# Shaping a minibinder for a mussel protein

The surface this binder covers is largely helical, with nonpolar side chains lying among charged ones and loops along its edges. It belongs to a reverse transcriptase zinc-binding domain-containing protein from the mussel Mytilus coruscus, and the sequence here may be just one domain. All structures and binding effects below are computed, not measured.

Target: MNKLQWKHQYKIAINNYWSKTYKDQSANKSTLKHLCVDQVEIGKPHQIWQSIGSSVTEVKRSINHCRIATGTYLLQTNIAKFSNNKETATCPLCGLEEEDMTHMLTSCILLHGVRKTHLLRLKNIIIGYIGLRQWNEFFSDKQSITQLIVDPSYYSKTMKSLSNLAHITKATSEMCYEIHHKRLILKLELNIT

Starting binder: MTKKQLFYRLLVLLHQYANSQKFENEEELKEGAEDFFEEIKEDLDEDEDNEEFEEIMESIKKEAIPELVDFWEFWDFRIN

Modelled complex:
Amino acid sequence: MNKLQWKHQYKIAINNYWSKTYKDQSANKSTLKHLCVDQVEIGKPHQIWQSIGSSVTEVKRSINHCRIATGTYLLQTNIAKFSNNKETATCPLCGLEEEDMTHMLTSCILLHGVRKTHLLRLKNIIIGYIGLRQWNEFFSDKQSITQLIVDPSYYSKTMKSLSNLAHITKATSEMCYEIHHKRLILKLELNIT
Amino acid sequence: MTKKQLFYRLLVLLHQYANSQKFENEEELKEGAEDFFEEIKEDLDEDEDNEEFEEIMESIKKEAIPELVDFWEFWDFRIN
Repeated sequence: MNKLQWKHQYKIAINNYWSKTYKDQSANKSTLKHLCVDQVEIGKPHQIWQSIGSSVTEVKRSINHCRIATGTYLLQTNIAKFSNNKETATCPLCGLEEEDMTHMLTSCILLHGVRKTHLLRLKNIIIGYIGLRQWNEFFSDKQSITQLIVDPSYYSKTMKSLSNLAHITKATSEMCYEIHHKRLILKLELNIT
Repeated sequence: MTKKQLFYRLLVLLHQYANSQKFENEEELKEGAEDFFEEIKEDLDEDEDNEEFEEIMESIKKEAIPELVDFWEFWDFRIN
């Protein structure tokens, strides 16, 4: 995208924001004068559900990771393929690349925050088991990191023990689930079906 | 469009801009990202209603530029 194209795009986005905000403020003044809008917290899970769902969350993490590992997790590249390219393969969140597994797990800019947290934790866990030299040898590119997250058992010999592999698998299951959850939140936030 | 939607749209556009500029280091990246938002500010300085919107844009900039830099440092030349 050249300089004129991105200037055009941000002007459109800003104008849509301002126009929408102005219309909402005008409508709200006449209808919702006494309504306290700061009591509404959209998207934040209730404390009770977080507490109750700990065991349920572990099951959801395992199911999600299994779908990712077996290739049954639906990404836009899958949807494009199944539709004979009538649907786009482009990531619906960032629009910068095709949405394949490597893109979702390593590259989508809108998933960066949640991804960074889990990758740093995973890196520290693995460095603790195999050292920095072997970390750099095995996990220096996006494809190796994708393989690690999708199916850590691929590196079972590298991780030295089943106990180490189990810890890494739990960490990658948590990572996959949190990325999945953020992706769903973003799809809702950005009005993507 | 909500403030969150505007943030994500501007973040994507900021990344597209940065990818097109071939910055060589973090200092150039930060300066380029500041220029991106300064151009937006210059487009909007003429309106009395701008004060609230300028506060919103400054809030977005304060979050977006560190996120761009953090992403770039995390995956620097290995990703891009």

The binder has 80 residues and three helices. Each mutant is made from, and compared with, the best design so far, called the reference.

## Glu39→Gln + Ile79→Glu

What happens when the binder trades a charge in helix 2 for one in its tail?

Prediction: computed binding holds about level, and the starting design remains the reference. Glu39 forms a salt bridge with target Lys3, whereas neutral Gln39 rests against target Trp6. Ile79 only grazes target Lys142, and Glu79 finds no lasting partner. Binder Phe71 also loses its backbone hydrogen bond to target His112. These changes may be minor, or may offset one another.

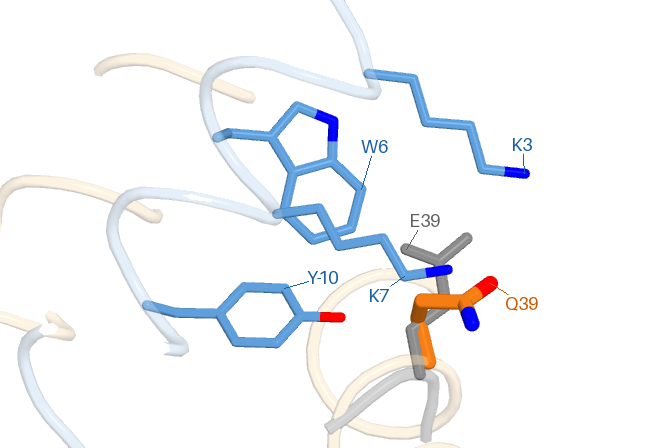
Glu39→Gln beside target Lys3, Trp6, Lys7 and Tyr10, with the old side chain gray, the new one orange and target residues blue. Throughout, dashed lines are the polar contacts of just the one model drawn; the discussion ignores those that don't recur across predictions.

## Phe71→Tyr

How does a hydroxyl on this helix 3 ring affect binding?

Prediction: it is expected to enhance affinity, and the mutant becomes the reference. Phe71 lies against target Ile109 and His112, with a backbone hydrogen bond to the latter. Tyr71 keeps that packing, though not the bond, and also reaches target Ser107, touching it and hydrogen-bonding to its backbone. Tyrosine probably suits a spot that offers a ring both a surface to lie on and a polar partner.

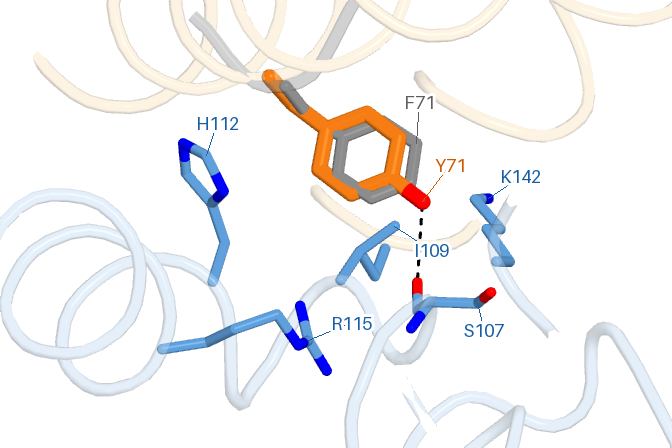
Phe71→Tyr among target Ser107, Ile109 and His112.

## Lys61→Arg

Does it matter which positive side chain sits here in helix 3?

Prediction: the calculation has no real preference, so the reference stays. Neither residue makes steady contact with the target. Elsewhere, binder Leu11, His15 and Arg78 pick up contacts with target Ile109, Leu96 and Lys123, respectively. Extra contacts need not add up to a predicted gain.

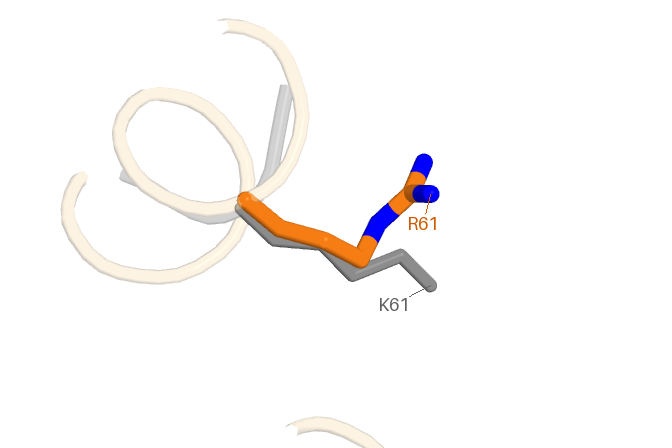
Lys61→Arg, with no target residue near enough to be drawn.

## Phe36→Lys + Glu58→Arg

What follows from placing positive charges in helices 2 and 3?

Prediction: a large gain, and both mutations are carried forward in a new reference. Neither position holds a contact with the target, before or after, but the binder shifts its pose. Its Leu11 meets target Ile109 and its Ile79 meets target Leu119, while its Leu13 leaves target Tyr10. The effect seems indirect, perhaps through helix packing or overall charge, and neither mutation can be credited alone.

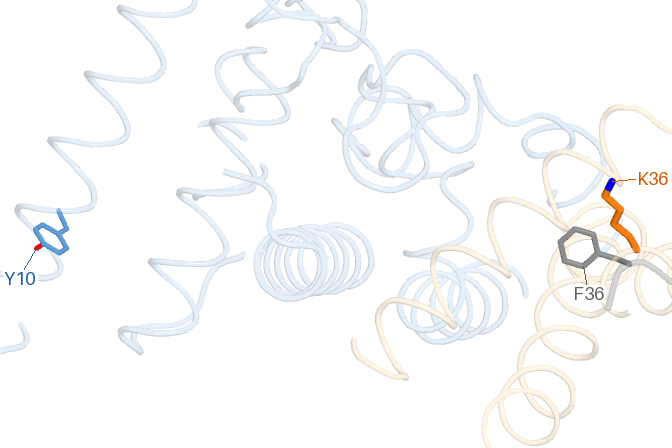
Phe36→Lys, shown with target Tyr10.

## Lys3→Pro + Lys4→Met

What if helix 1 begins with proline and methionine in place of its lysines?

Prediction: computed binding goes down, and the pair is dropped. Binder position 3 has no stable partner in either form. Lys4 lies against target Glu189, which Met4 only brushes. Removing positive charge near that glutamate may cost something, and proline may alter the start of the helix.

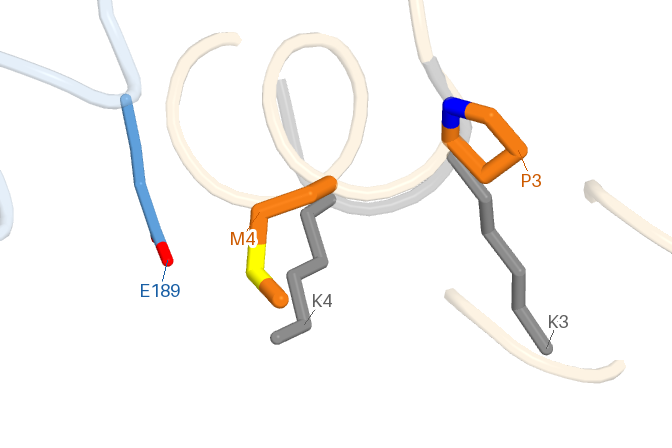
Lys3→Pro + Lys4→Met near target Glu189.

## Lys4→Arg

And if position 4 changes shape but keeps its charge?

Prediction: affinity is essentially unchanged, and Lys4 stays. Arg4 has only slight contact with target Glu189, the pose shifts, and binder Ile79 leaves target Leu119. Close packing at position 4 therefore looks dispensable, which points to charge or proline as the cause of the previous predicted loss.

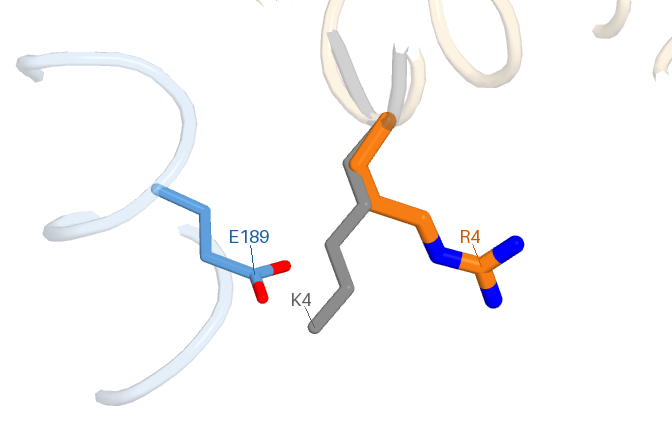
Lys4→Arg near target Glu189, with the old binder laid onto the new pose.

## Lys4→Glu + Asp70→Pro

How does the binder respond to a charge reversal in helix 1 and a proline in helix 3?

Prediction: the pair is strongly disfavored and is discarded. The mutant cannot be placed reliably on the target, so only the old contacts can guide us. Asp70 hydrogen-bonds to target His112 and forms a salt bridge with target Lys116, and proline's side chain can do neither. Glu4 would also put negative charge beside target Glu189. Either mutation could be responsible.

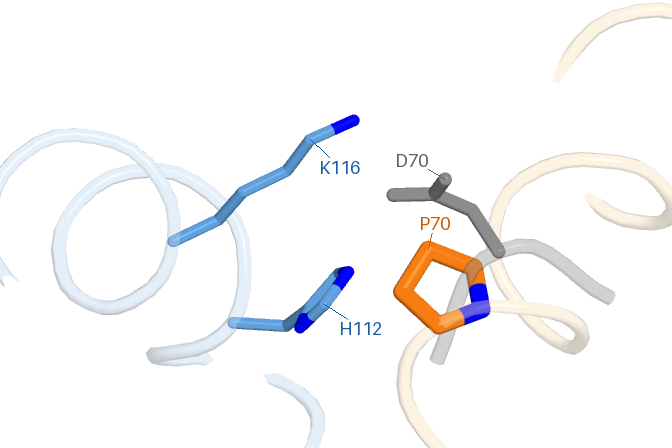
Asp70→Pro beside target His112 and Lys116, with the mutant laid onto the reference pose.

## Tyr8→Val + Tyr71→Asp

What do smaller side chains do in place of these tyrosines in helices 1 and 3?

Prediction: computed binding falls sharply, and both tyrosines stay. Tyr8 spans target Leu110, Leu186 and Leu190, but Val8 misses Leu186. Asp71 still touches target Ile109 and His112 and hydrogen-bonds to the latter, yet loses Ser107. Binder Trp75 and Ile79 also part from target Ile145 and Leu119, respectively. Reduced nonpolar coverage is a plausible cause.

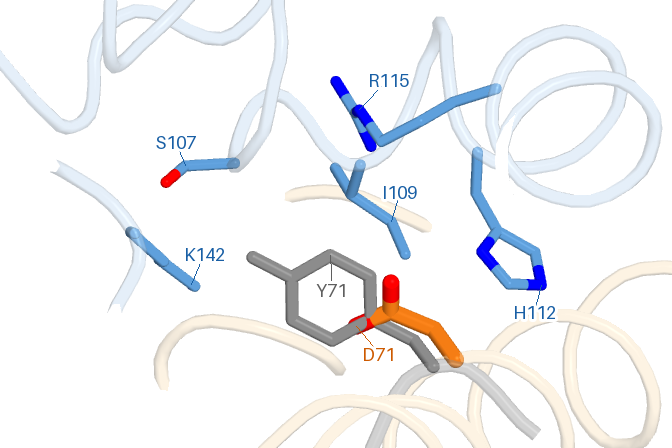
Tyr71→Asp among target Ser107, Ile109 and His112.

## Arg9→Asn + Ile79→Gln

What is the effect of neutral amides in helix 1 and the tail?

Prediction: a loss, leaving the reference in place. Arg9 skims target Leu190, while Asn9 has no persistent contact. Ile79 sits against target Leu119 and makes a backbone hydrogen bond with target Trp135, but Gln79 merely brushes target Ser140. The tail shows the bigger change in contacts, though that does not establish it as the cause.

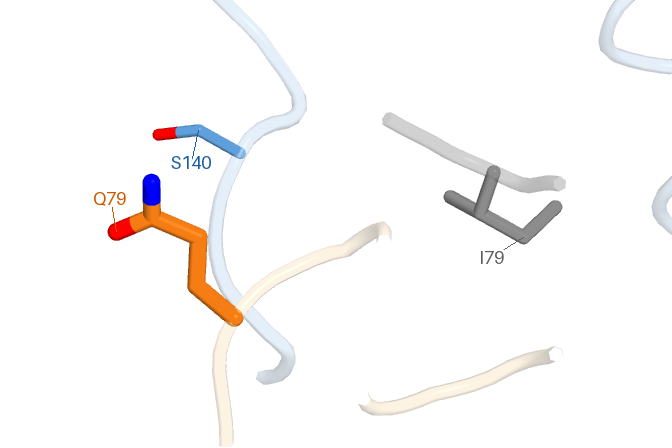
Ile79→Gln near target Ser140, with the old binder laid onto the new pose.

## Leu11→Tyr + Trp75→Glu

Suppose helix 1 gains an aromatic residue while helix 3 exchanges one for an acid: what then?

Prediction: this is expected to reduce affinity, so neither mutation is kept. Tyr11 contacts target Ile109 as Leu11 does. Trp75, however, nestles among target Thr106, Leu119, Lys142 and Ile145 and hydrogen-bonds to the Thr106 backbone, and Glu75 retains none of this. Binder Ile79 loses target Leu119 too. The missing indole ring is the likelier cause, though it is not tested alone.

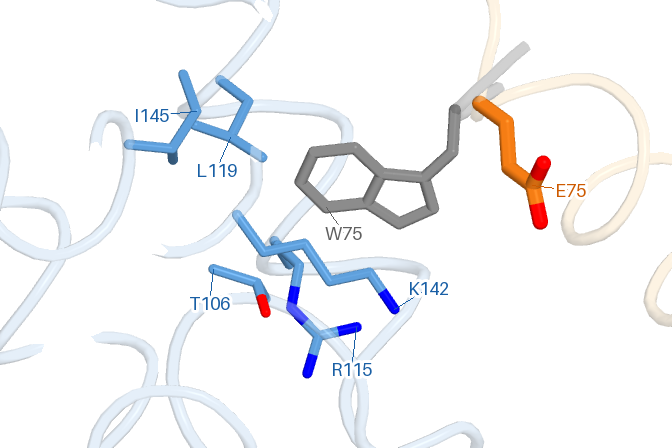
Trp75→Glu among target Thr106, Leu119, Lys142 and Ile145.

## Ile79→Gln + Asn80→Gln

How does the binder fare when it ends in a pair of glutamines?

Prediction: computed binding scarcely moves, and the reference stands. Gln79 again gives up target Leu119 and Trp135 for a light touch on Ser140. Gln80 loses the faint contacts of Asn80 with target Asn136, Phe139 and Ser140. The tail thus seems tolerant, shifting suspicion for the earlier predicted loss to Arg9→Asn. Arginine's marginal contact does little to explain why.

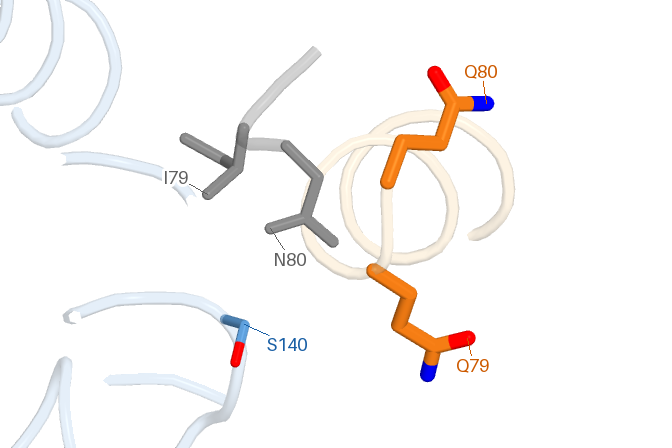
Ile79→Gln + Asn80→Gln near target Ser140, with the old binder laid onto the new pose.

## Tyr8→Asn + Leu11→His

What comes of making this face of helix 1 more polar?

Prediction: a large loss, and the mutant is set aside. Like valine, Asn8 reaches target Leu110 and Leu190 but not Leu186. His11 only skims target Ile109 and Leu110, where Leu11 sits firmly against Ile109. Polar groups probably pay to shed water here and get little back from these nonpolar neighbors.

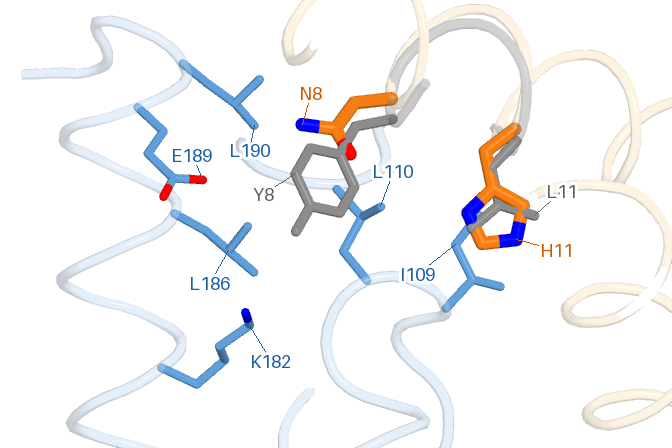
Tyr8→Asn + Leu11→His facing target Ile109, Leu110, Leu186 and Leu190.

## Lys4→Arg + Leu68→Glu

What happens when arginine at position 4 is joined by an acid in helix 3?

Prediction: computed binding drops steeply, so the reference is retained. No dependable pose emerges. Lys4→Arg alone is roughly neutral, which implicates Leu68→Glu, at least in this pairing. Leu68 makes only glancing contact with target Ile109, so its role may be to support the binder's own fold, where a charge could be disruptive.

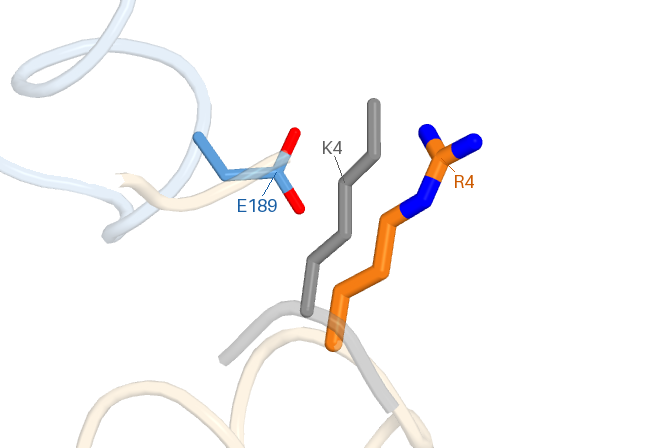
Lys4→Arg near target Glu189, with the mutant laid onto the reference pose.

## Asp70→Pro

What does the helix 3 proline do on its own?

Prediction: the calculation strongly disfavors it, and Asp70 stays. Again the binder has no trustworthy placement, so this mutation suffices for a large predicted loss without Lys4→Glu. Proline removes the carboxylate that engages target His112 and Lys116, and it lacks the backbone NH a regular helix needs. Those two effects cannot be separated here.

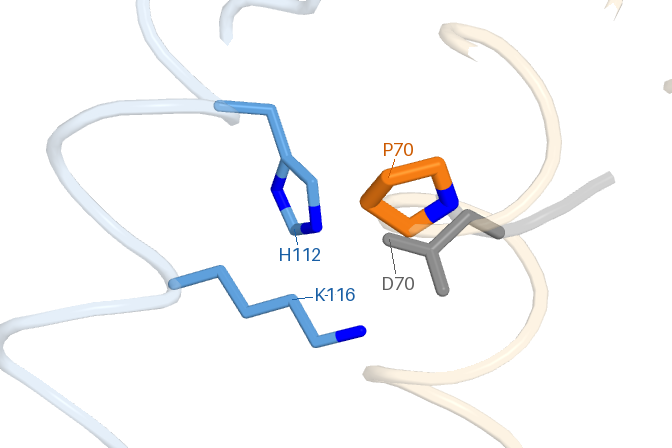
Asp70→Pro beside target His112 and Lys116.

## Tyr8→Val + Val12→Ile

How does helix 1 respond to less bulk at one position and more a turn later?

Prediction: computed binding goes down, and the pair is not adopted. Val8 again misses target Leu186, while Ile12 simply keeps the contacts of Val12 with target Cys94 and Leu96. Binder Lys4 comes close to the like charge of target Lys182, and Ile79 leaves target Leu119. The predicted loss is milder than with Tyr8→Val + Tyr71→Asp, suggesting that Asp71 adds to that one.

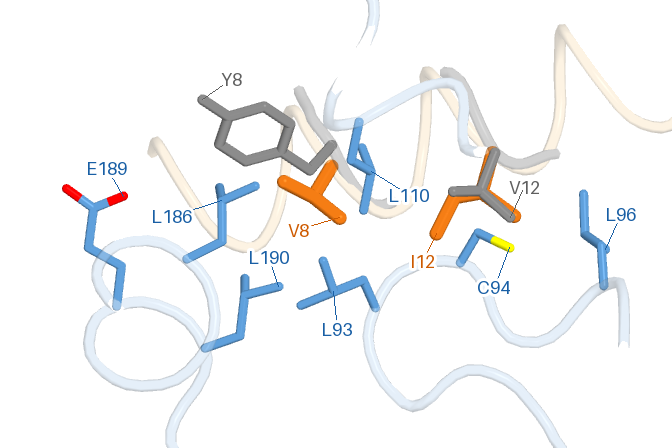
Tyr8→Val + Val12→Ile with target Cys94, Leu96, Leu110, Leu186 and Leu190.

## Tyr71→His

How does a different polar ring compare at this helix 3 position?

Prediction: histidine is expected to reduce affinity, so Tyr71 remains. His71 preserves the hydrogen bond to the backbone of target Ser107 and the contacts with target Ile109 and His112, but no longer lies snugly against Ser107. The bond alone seems insufficient, and tyrosine's longer, less polar side chain probably fills the site better.

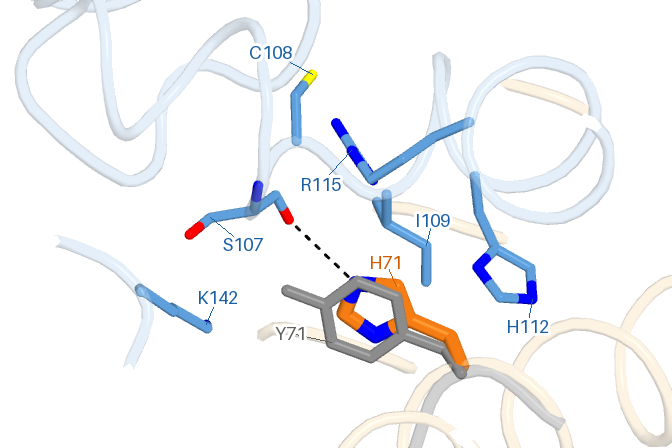
Tyr71→His among target Ser107, Ile109 and His112.

## What this target wants from a binder

The best design combines Phe71→Tyr with Phe36→Lys + Glu58→Arg. Its predicted binding is far better than that of the starting design, and its interface is modelled with confidence.

Final binder: MTKKQLFYRLLVLLHQYANSQKFENEEELKEGAEDKFEEIKEDLDEDEDNEEFEEIMRSIKKEAIPELVDYWEFWDFRIN

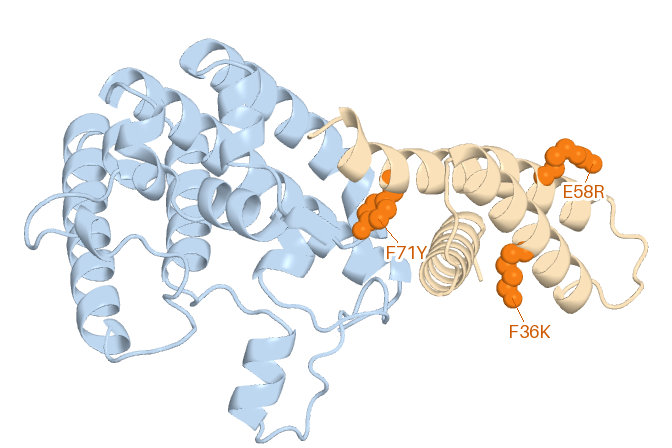
The final complex, with the target pale blue, the binder pale orange and side chains that differ from the start as orange spheres.

On binder helix 1, the predictions favor a large aromatic at position 8 to span target Leu110, Leu186 and Leu190. Beside it, nonpolar Leu11 meets target Ile109, and Val12 meets Cys94 and Leu96. Either lysine or arginine serves at position 4, near target Glu189.

On helix 3, they favor Asp70 facing target His112 and Lys116, Tyr71 reaching Ser107, and Trp75 between Thr106, Leu119, Lys142 and Ile145. Binder Phe74 also covers target His112, Lys116, Leu119 and Leu120, though it is never varied. Lys36 and Arg58 are favored as a pair, apparently acting indirectly, while position 61 and the tail tolerate the changes tried.

The predictions argue against proline at position 70 and smaller side chains at 71. With less certainty, because the evidence comes from paired mutations, they also disfavor shrinking Tyr8 or Trp75, making position 11 more polar, replacing Arg9 with asparagine and putting an acid at position 68.